Researcher: The target is a DUF1330 domain-containing protein from Rhodobacterales.

Target sequence: MAIKGGSSMSKGYIIAHIDVHNAEKFGQFREMSASVLSEFGGKVLVGNPTAEQREGQMKSLTIVVEFPDVDTARRFYESQGYGEARAVRQQAADTDLMIVEGV

Starting binder: SLRIRRLIQETERELDEEDRWLAIIMIAAIRQAVKSGKVNKPAKDPNSPDAQWARAGEIAKTQGEEAAVKWARDYMRARQ

Computed backbone of the complex, before any changes:
């Protein structure tokens, strides 16, 4: 079994599916969170409101953000700056969000 | 949905990064309005972003999602 070698270079991910009901406030959230995301080395890999739904029911906006590792993704999410942005996001959208370690 | 996805992709390619994100957000809000069958409550200021969101949602309900996306594209091009 070849499980060795993956963990030290494994990326961390935030994956979210979002239904936006207030575009203005969601835009504000994006502006607030962008600088914090950069500070933690986050890279937006996916921002797509029209993902092709094949199975299950997912909120329409798909967001995938990649971080250097999962601990960094956690620190970003728990940071003061993101916490402030999250409060605005929660006024503008219904969000399912997960933090997951890559392979 | 294929036609809408293609229209959105074309719109996104025509915009710089900031306007591209605005388009992504506006389209997400339009799709939520269509899915829920609801339009946001009327905005007090008709020129506010909330009023624009409500207008796009009404277009989506009365004319379809493709029409609303085209309206949003035209609105964003006319901003500046």
């Amino acid at each position: 079994m070849a499980i060795k070698g993956g963990s030290s270079m494994s990326k961390g991910y935030i994956i979210a599916h979002i239904d936006v009901h207030n575009a203005e406030k969601f835009g504000q959230f994006r502006e607030m969170s962008a600088s914090v995301l950069s500070e933690f080395g986050g890279k937006v890999l996916v921002g797509n409101p029209t993902a092709e739904q094949r199975e299950g029911q997912m909120k329409s906006l798909t967001i995938v953000v990649e971080f250097p590792d999962v601990d960094t993704a956690r620190r970003f999410y728990e940071s003061q700056g993101y916490g402030e942005a999250r409060a605005v996001r929660q006024q503008a959208a219904d969000t399912d969000l997960m933090i997951v370690e890559g392979v | 949905s294929l036609r809408i996805r293609r229209l959105i992709q074309e719109t996104e390619r025509e915009l710089d990064e900031e306007d591209r994100w605005l388009a992504i957000i506006m389209i997400a809000a339009i799709r939520q309005a269509v899915k829920s069958g609801k339009v946001n409550k009327p905005a007090k200021d008709p020129n506010s972003p909330d009023a624009q969101w409500a207008r796009a949602g009404e277009i989506a309900k009365t004319q379809g999602e493709e029409a609303a996306v085209k309206w949003a594209r035209d609105y964003m091009r006319a901003r500046q």

Modeller: Every structure and binding outcome here is computed, not measured.

Researcher: What does D50K do in round one?

Modeller: Binder Asp50, in helix 3, sits near the target's like-charged Glu24. The variant is a far better predicted binder and becomes the reference, the design that later swaps build on and are compared with. Lys50 forms a salt bridge with Glu24, and the pose shifts, rearranging helix 2's packing. Turning repulsion into attraction probably explains the gain.

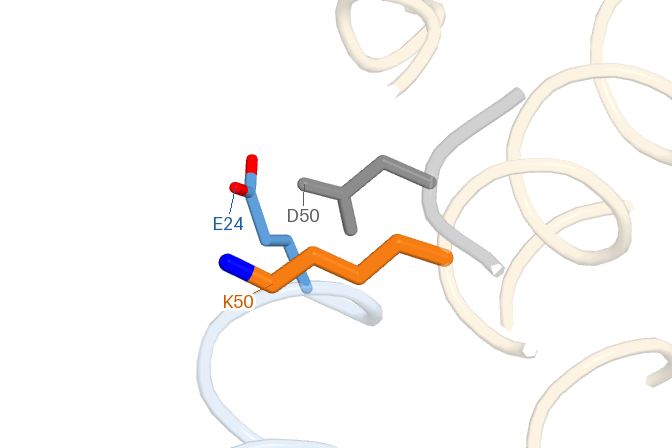
D50K beside target Glu24, with the old binder laid onto the new pose, the old side chain gray, the new one orange and the target blue. Dashes in these pictures mark polar contacts in a single prediction; a bond that most other predictions lack is treated as absent in the text.

Researcher: How about R31Y/K38I?

Modeller: Binder Arg31, in helix 2, lies against target Pro49 and hydrogen-bonds to its backbone and to Ser60. The binder's loop residue Lys38 only grazes target Asn22. The pair is computed to be unfavorable and is dropped. Tyr31 makes only faint contacts, and Ile38 none that last. The lost hydrogen bonds may be responsible, but the two swaps aren't separated.

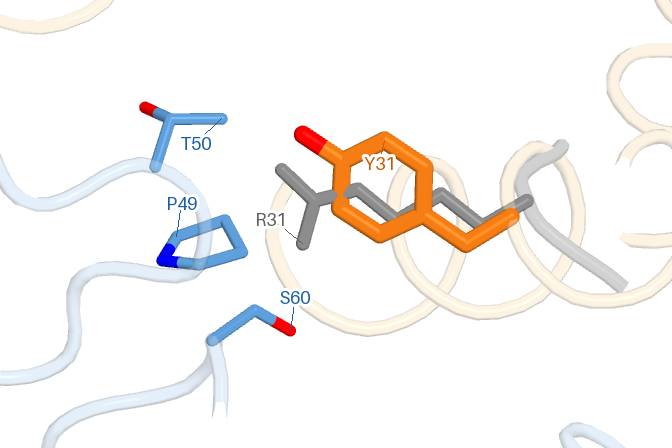
R31Y with target Pro49, Thr50 and Ser60.

Researcher: And Q32E?

Modeller: Binder Gln32, in helix 2, hydrogen-bonds to the backbone of target Ala23. The swap is predicted to be neutral, so the reference stays. Glutamate keeps that bond, plausibly because it has the same reach.

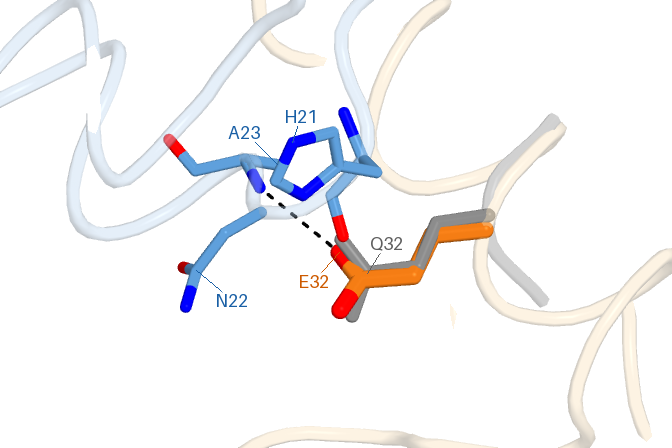
Q32E with target His21, Asn22 and Ala23.

Researcher: What about Q32T, at that same Ala23 contact?

Modeller: It gives a poorer predicted binder, and Gln32 stays. Thr32 instead touches target Asp19 and Val20, bonding to the latter's backbone, and the pose shifts. Threonine may be too short to hold the original arrangement.

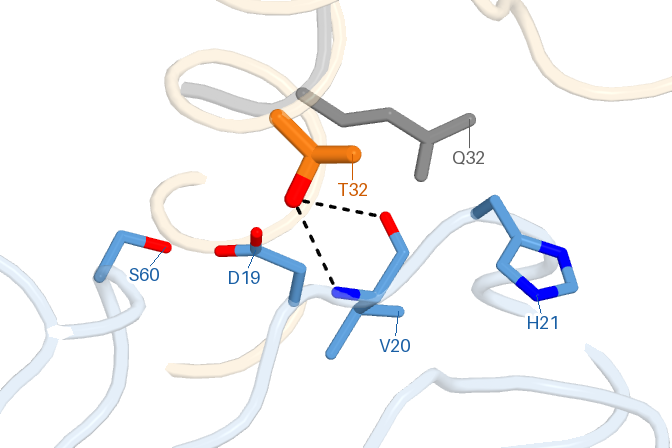
Q32T with target Asp19, Val20, His21 and Ser60, the old binder overlaid on the new pose.

Researcher: Round five is R31Q, at the arginine that bonds to target Pro49 and Ser60.

Modeller: That is predicted to be deleterious and isn't kept. Gln31 loses both hydrogen bonds and merely brushes target Thr50, suggesting that this reference depends on arginine's long, hydrogen-donating side chain.

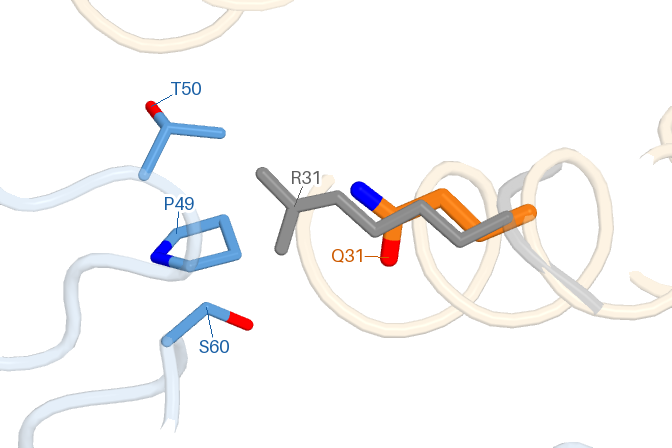
R31Q with target Pro49, Thr50 and Ser60.

Researcher: What happens with I25Y?

Modeller: Binder Ile25, in helix 2, rests against target Ala23, Gly27 and Arg30. The variant is a far poorer predicted binder and is discarded. Tyr25 contacts target Phe26, Gly27 and Arg30, but binder Trp21 loses target Phe26 and Ile63, and binder Lys50 loses its salt bridge. The ring is probably too bulky against this target helix, disturbing contacts elsewhere.

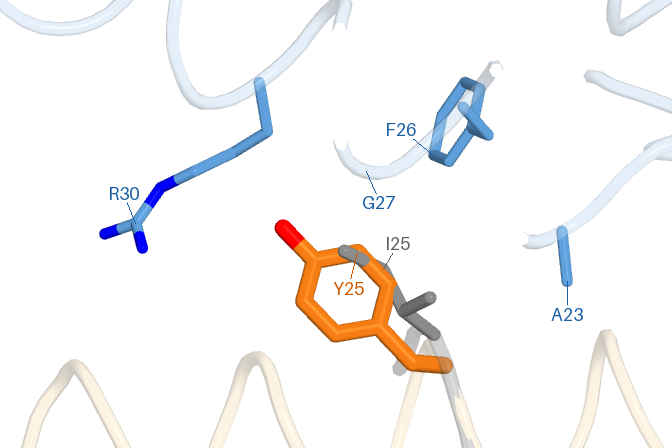
I25Y with target Ala23, Phe26, Gly27 and Arg30.

Researcher: And I27M?

Modeller: Binder Ile27, in helix 2, leans on target Pro49. Predicted binding is essentially unchanged, so isoleucine stays. Methionine covers the same proline, and although a few contacts elsewhere disappear, either hydrophobic side chain seems adequate.

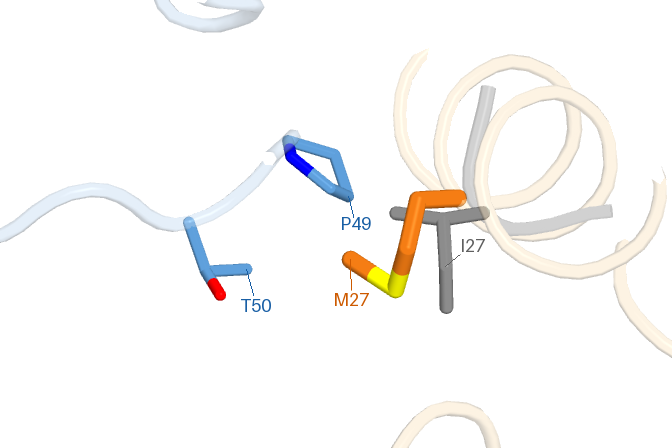
I27M with target Pro49 and Thr50.

Researcher: Round eight is R20L/N40P. How does it fare?

Modeller: Binder Arg20, in helix 2, skims target Val44 and Gly47, while the binder's loop residue Asn40 touches target Glu24. The pair is computed to be strongly favorable, and both swaps join the reference.

Leu20 settles against Gly47, whereas Pro40 hardly meets the target. Binder Glu17 gains packing against target Arg30 and Val44, and binder Lys41 gains a backbone hydrogen bond with Glu24, which loses its contacts with binder Lys50 and Trp53. Leucine may suit the exposed backbone at glycine, and proline may stiffen the loop, but neither can be credited alone.

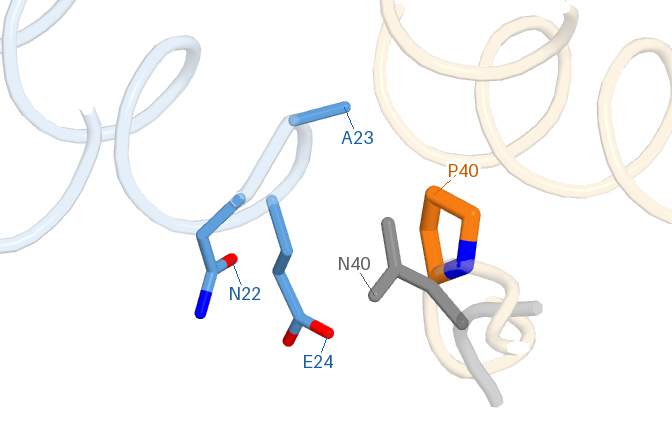
N40P with target Asn22, Ala23 and Glu24.

Researcher: What about L2S/I24W?

Modeller: Binder Leu2, in helix 1, scarcely reaches target Thr50, and binder Ile24, in helix 2, fits against target Gly47 and Leu61. Together the swaps are predicted to be strongly deleterious, and neither is kept. Ser2 has no stable contact. Trp24 bonds to Gly47's backbone and touches Gly47 and Pro49, leaving Leu61. Binder Trp21 also loses target Ile63. Crowding by tryptophan is plausible, though L2S may contribute.

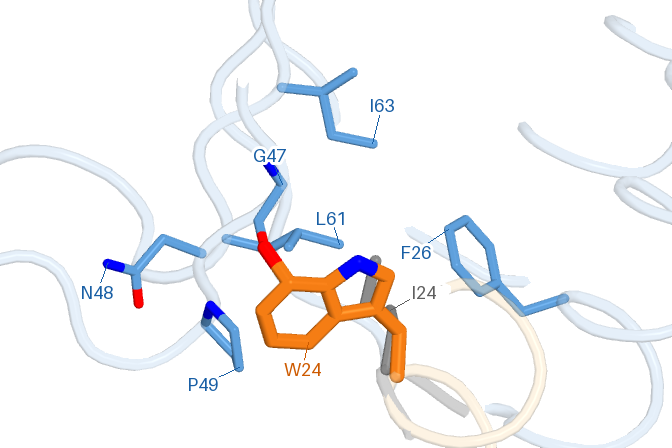
I24W with target Phe26, Gly47, Asn48, Pro49, Leu61 and Ile63.

Researcher: Binder Gln32 still bonds to target Ala23. What does Q32S do?

Modeller: It is computed to be unfavorable, so the reference stands. Ser32 loses the bond and only grazes target His21. With threonine's loss and glutamate's tie, this suggests that length matters more than charge here.

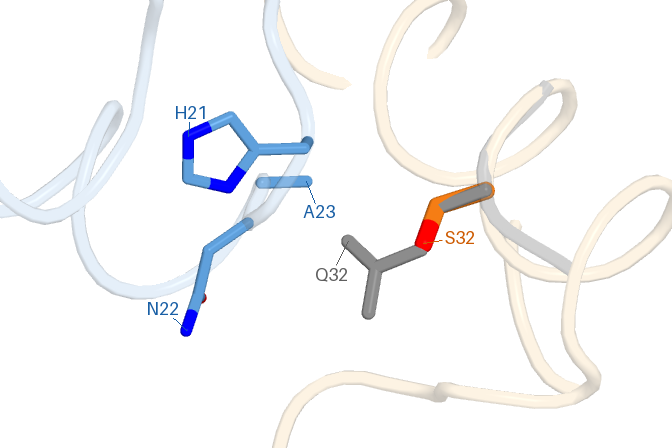
Q32S with target His21, Asn22 and Ala23.

Researcher: And R5W/K41R?

Modeller: Binder Arg5, in helix 1, contacts target Thr50, and binder Lys41 has packing and a backbone hydrogen bond with target Glu24. The pair is predicted to be neutral and isn't adopted. Both positions keep their contacts, while Trp5 adds target Pro49 and Arg41 adds a salt bridge with Glu24. The contacts don't explain why these additions bring no gain.

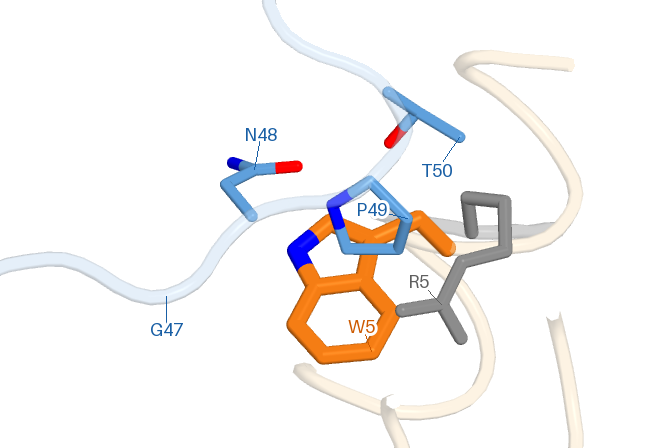
R5W with target Gly47, Asn48, Pro49 and Thr50.

Researcher: How does E12L fare in round twelve?

Modeller: Binder Glu12, in helix 1, makes only glancing contact with target Gly47. The swap is predicted to be beneficial and enters the reference. Leu12 lies against target Asn48 and Pro49. Binder Ile8 also gains contact with target Thr50, and binder Glu18 a salt bridge with target Arg30. Leucine probably covers this loop better than a carboxylate, which is costly to remove from water.

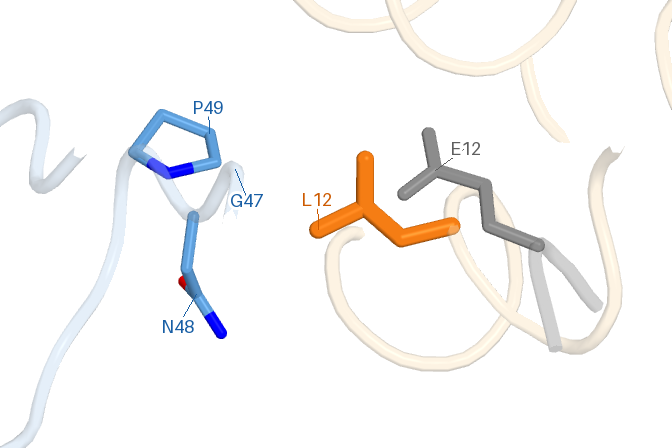
E12L with target Gly47, Asn48 and Pro49.

Researcher: What does R31Y do by itself on this reference?

Modeller: Binder Arg31 now touches target Pro49 and bonds to its backbone, without the Ser60 bond. The variant is an equally good predicted binder, near enough, so Arg31 stays. Tyr31 keeps a hydrogen bond to that backbone. Round two had a different reference and included K38I, and either could account for the difference.

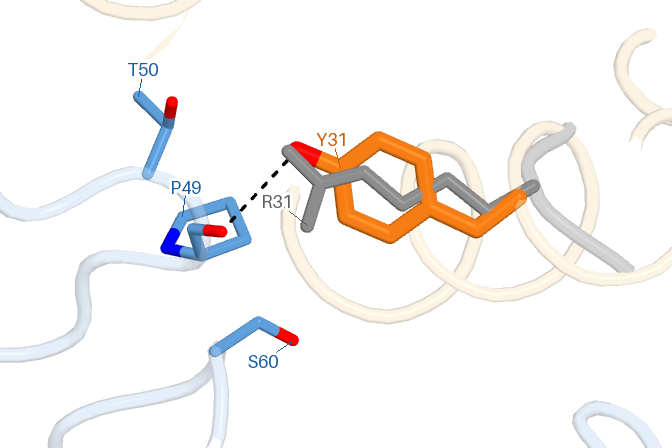
R31Y beside target Pro49, Thr50 and Ser60.

Researcher: And I8S?

Modeller: Binder Ile8, in helix 1, sits against target Thr50. Serine makes a poorer predicted binder and is set aside. It has no lasting target contact, binder Arg5 loses Thr50, and binder Leu12 and Arg31 lose their packing against target Pro49. Isoleucine's hydrophobic bulk likely helps seat the whole patch.

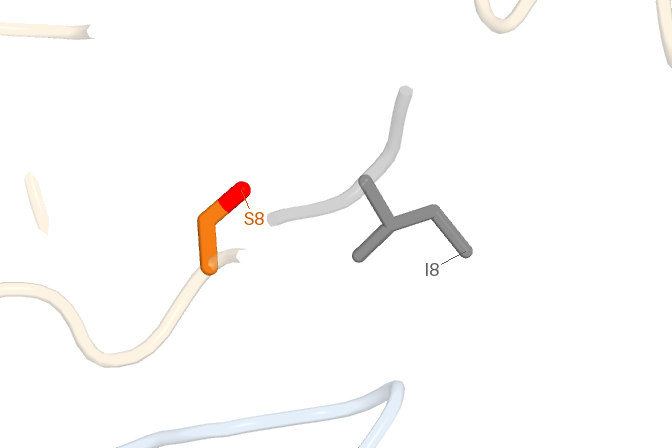
I8S, with the old binder overlaid on the new pose and no target residue near enough to draw.

Researcher: What about R31L, where arginine holds target Pro49 by packing and a hydrogen bond?

Modeller: The swap is predicted to be neutral, leaving the reference as it is. Leu31 makes no steady contact, while binder Trp21 gains target Val44. Arginine appears less important than in round five, perhaps because binder Leu12 and Leu20 now support the same stretch of target.

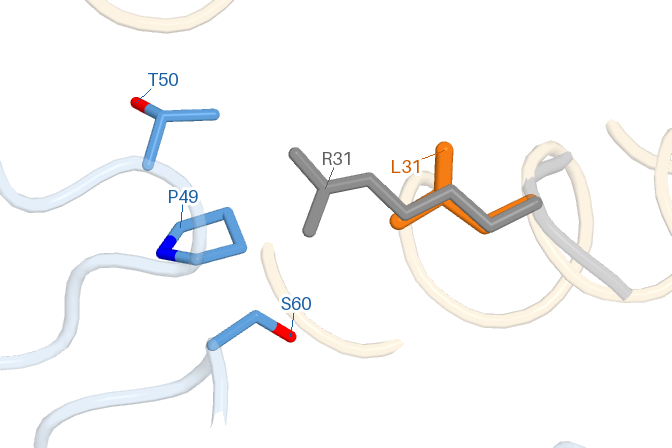
R31L with target Pro49, Thr50 and Ser60.

Researcher: What does E17W do?

Modeller: Binder Glu17, in helix 2, forms a salt bridge with target Arg30 and touches target Val44. The swap is computed to be unfavorable and isn't kept. Trp17 retains Val44 but loses the bridge, and its bulk apparently cannot replace the charge pairing.

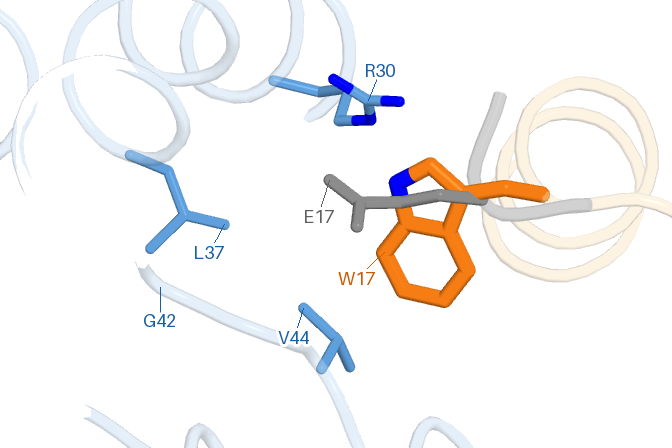
E17W with target Arg30, Leu37, Gly42 and Val44.

Researcher: Which design comes out best overall?

Modeller: The round twelve reference, carrying E12L/R20L/N40P/D50K. It is a far better predicted binder than the start, with a confidently modelled interface.

Its sequence: SLRIRRLIQETLRELDEEDLWLAIIMIAAIRQAVKSGKVPKPAKDPNSPKAQWARAGEIAKTQGEEAAVKWARDYMRARQ

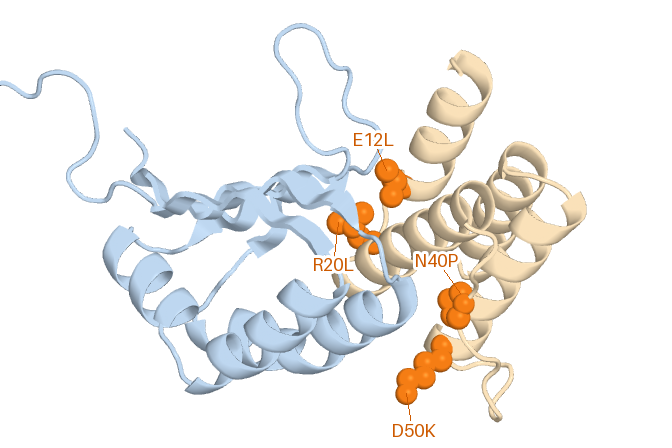
The final complex, with the target pale blue, the binder pale orange and side chains that differ from the start as orange spheres.

Researcher: So what does this target want from a binder?

Modeller: The predictions favor a hydrophobic face on binder helix 2, where Trp21, Ile24, Ile25 and Ala28 cover a target surface including Val20, Phe26, Gly27, Leu61 and Ile63. They also favor aliphatic side chains at binder positions 8, 12 and probably 20, along target Gly47 to Thr50. Position 27 accepts isoleucine or methionine, and 31 tolerates tyrosine or leucine in the best design.

Around that core, they favor binder Glu17, accompanied by Glu18, facing target Arg30, and glutamine or glutamate at 32 to reach target Ala23's backbone. Near target Glu24, they prefer lysine to aspartate at binder position 50, although the best design holds Glu24 through Trp53 and through Lys41, next to Pro40.

They disfavor large aromatics at binder position 25 and probably 24, short polar side chains at 8 and 32, and giving up the salt bridge at 17.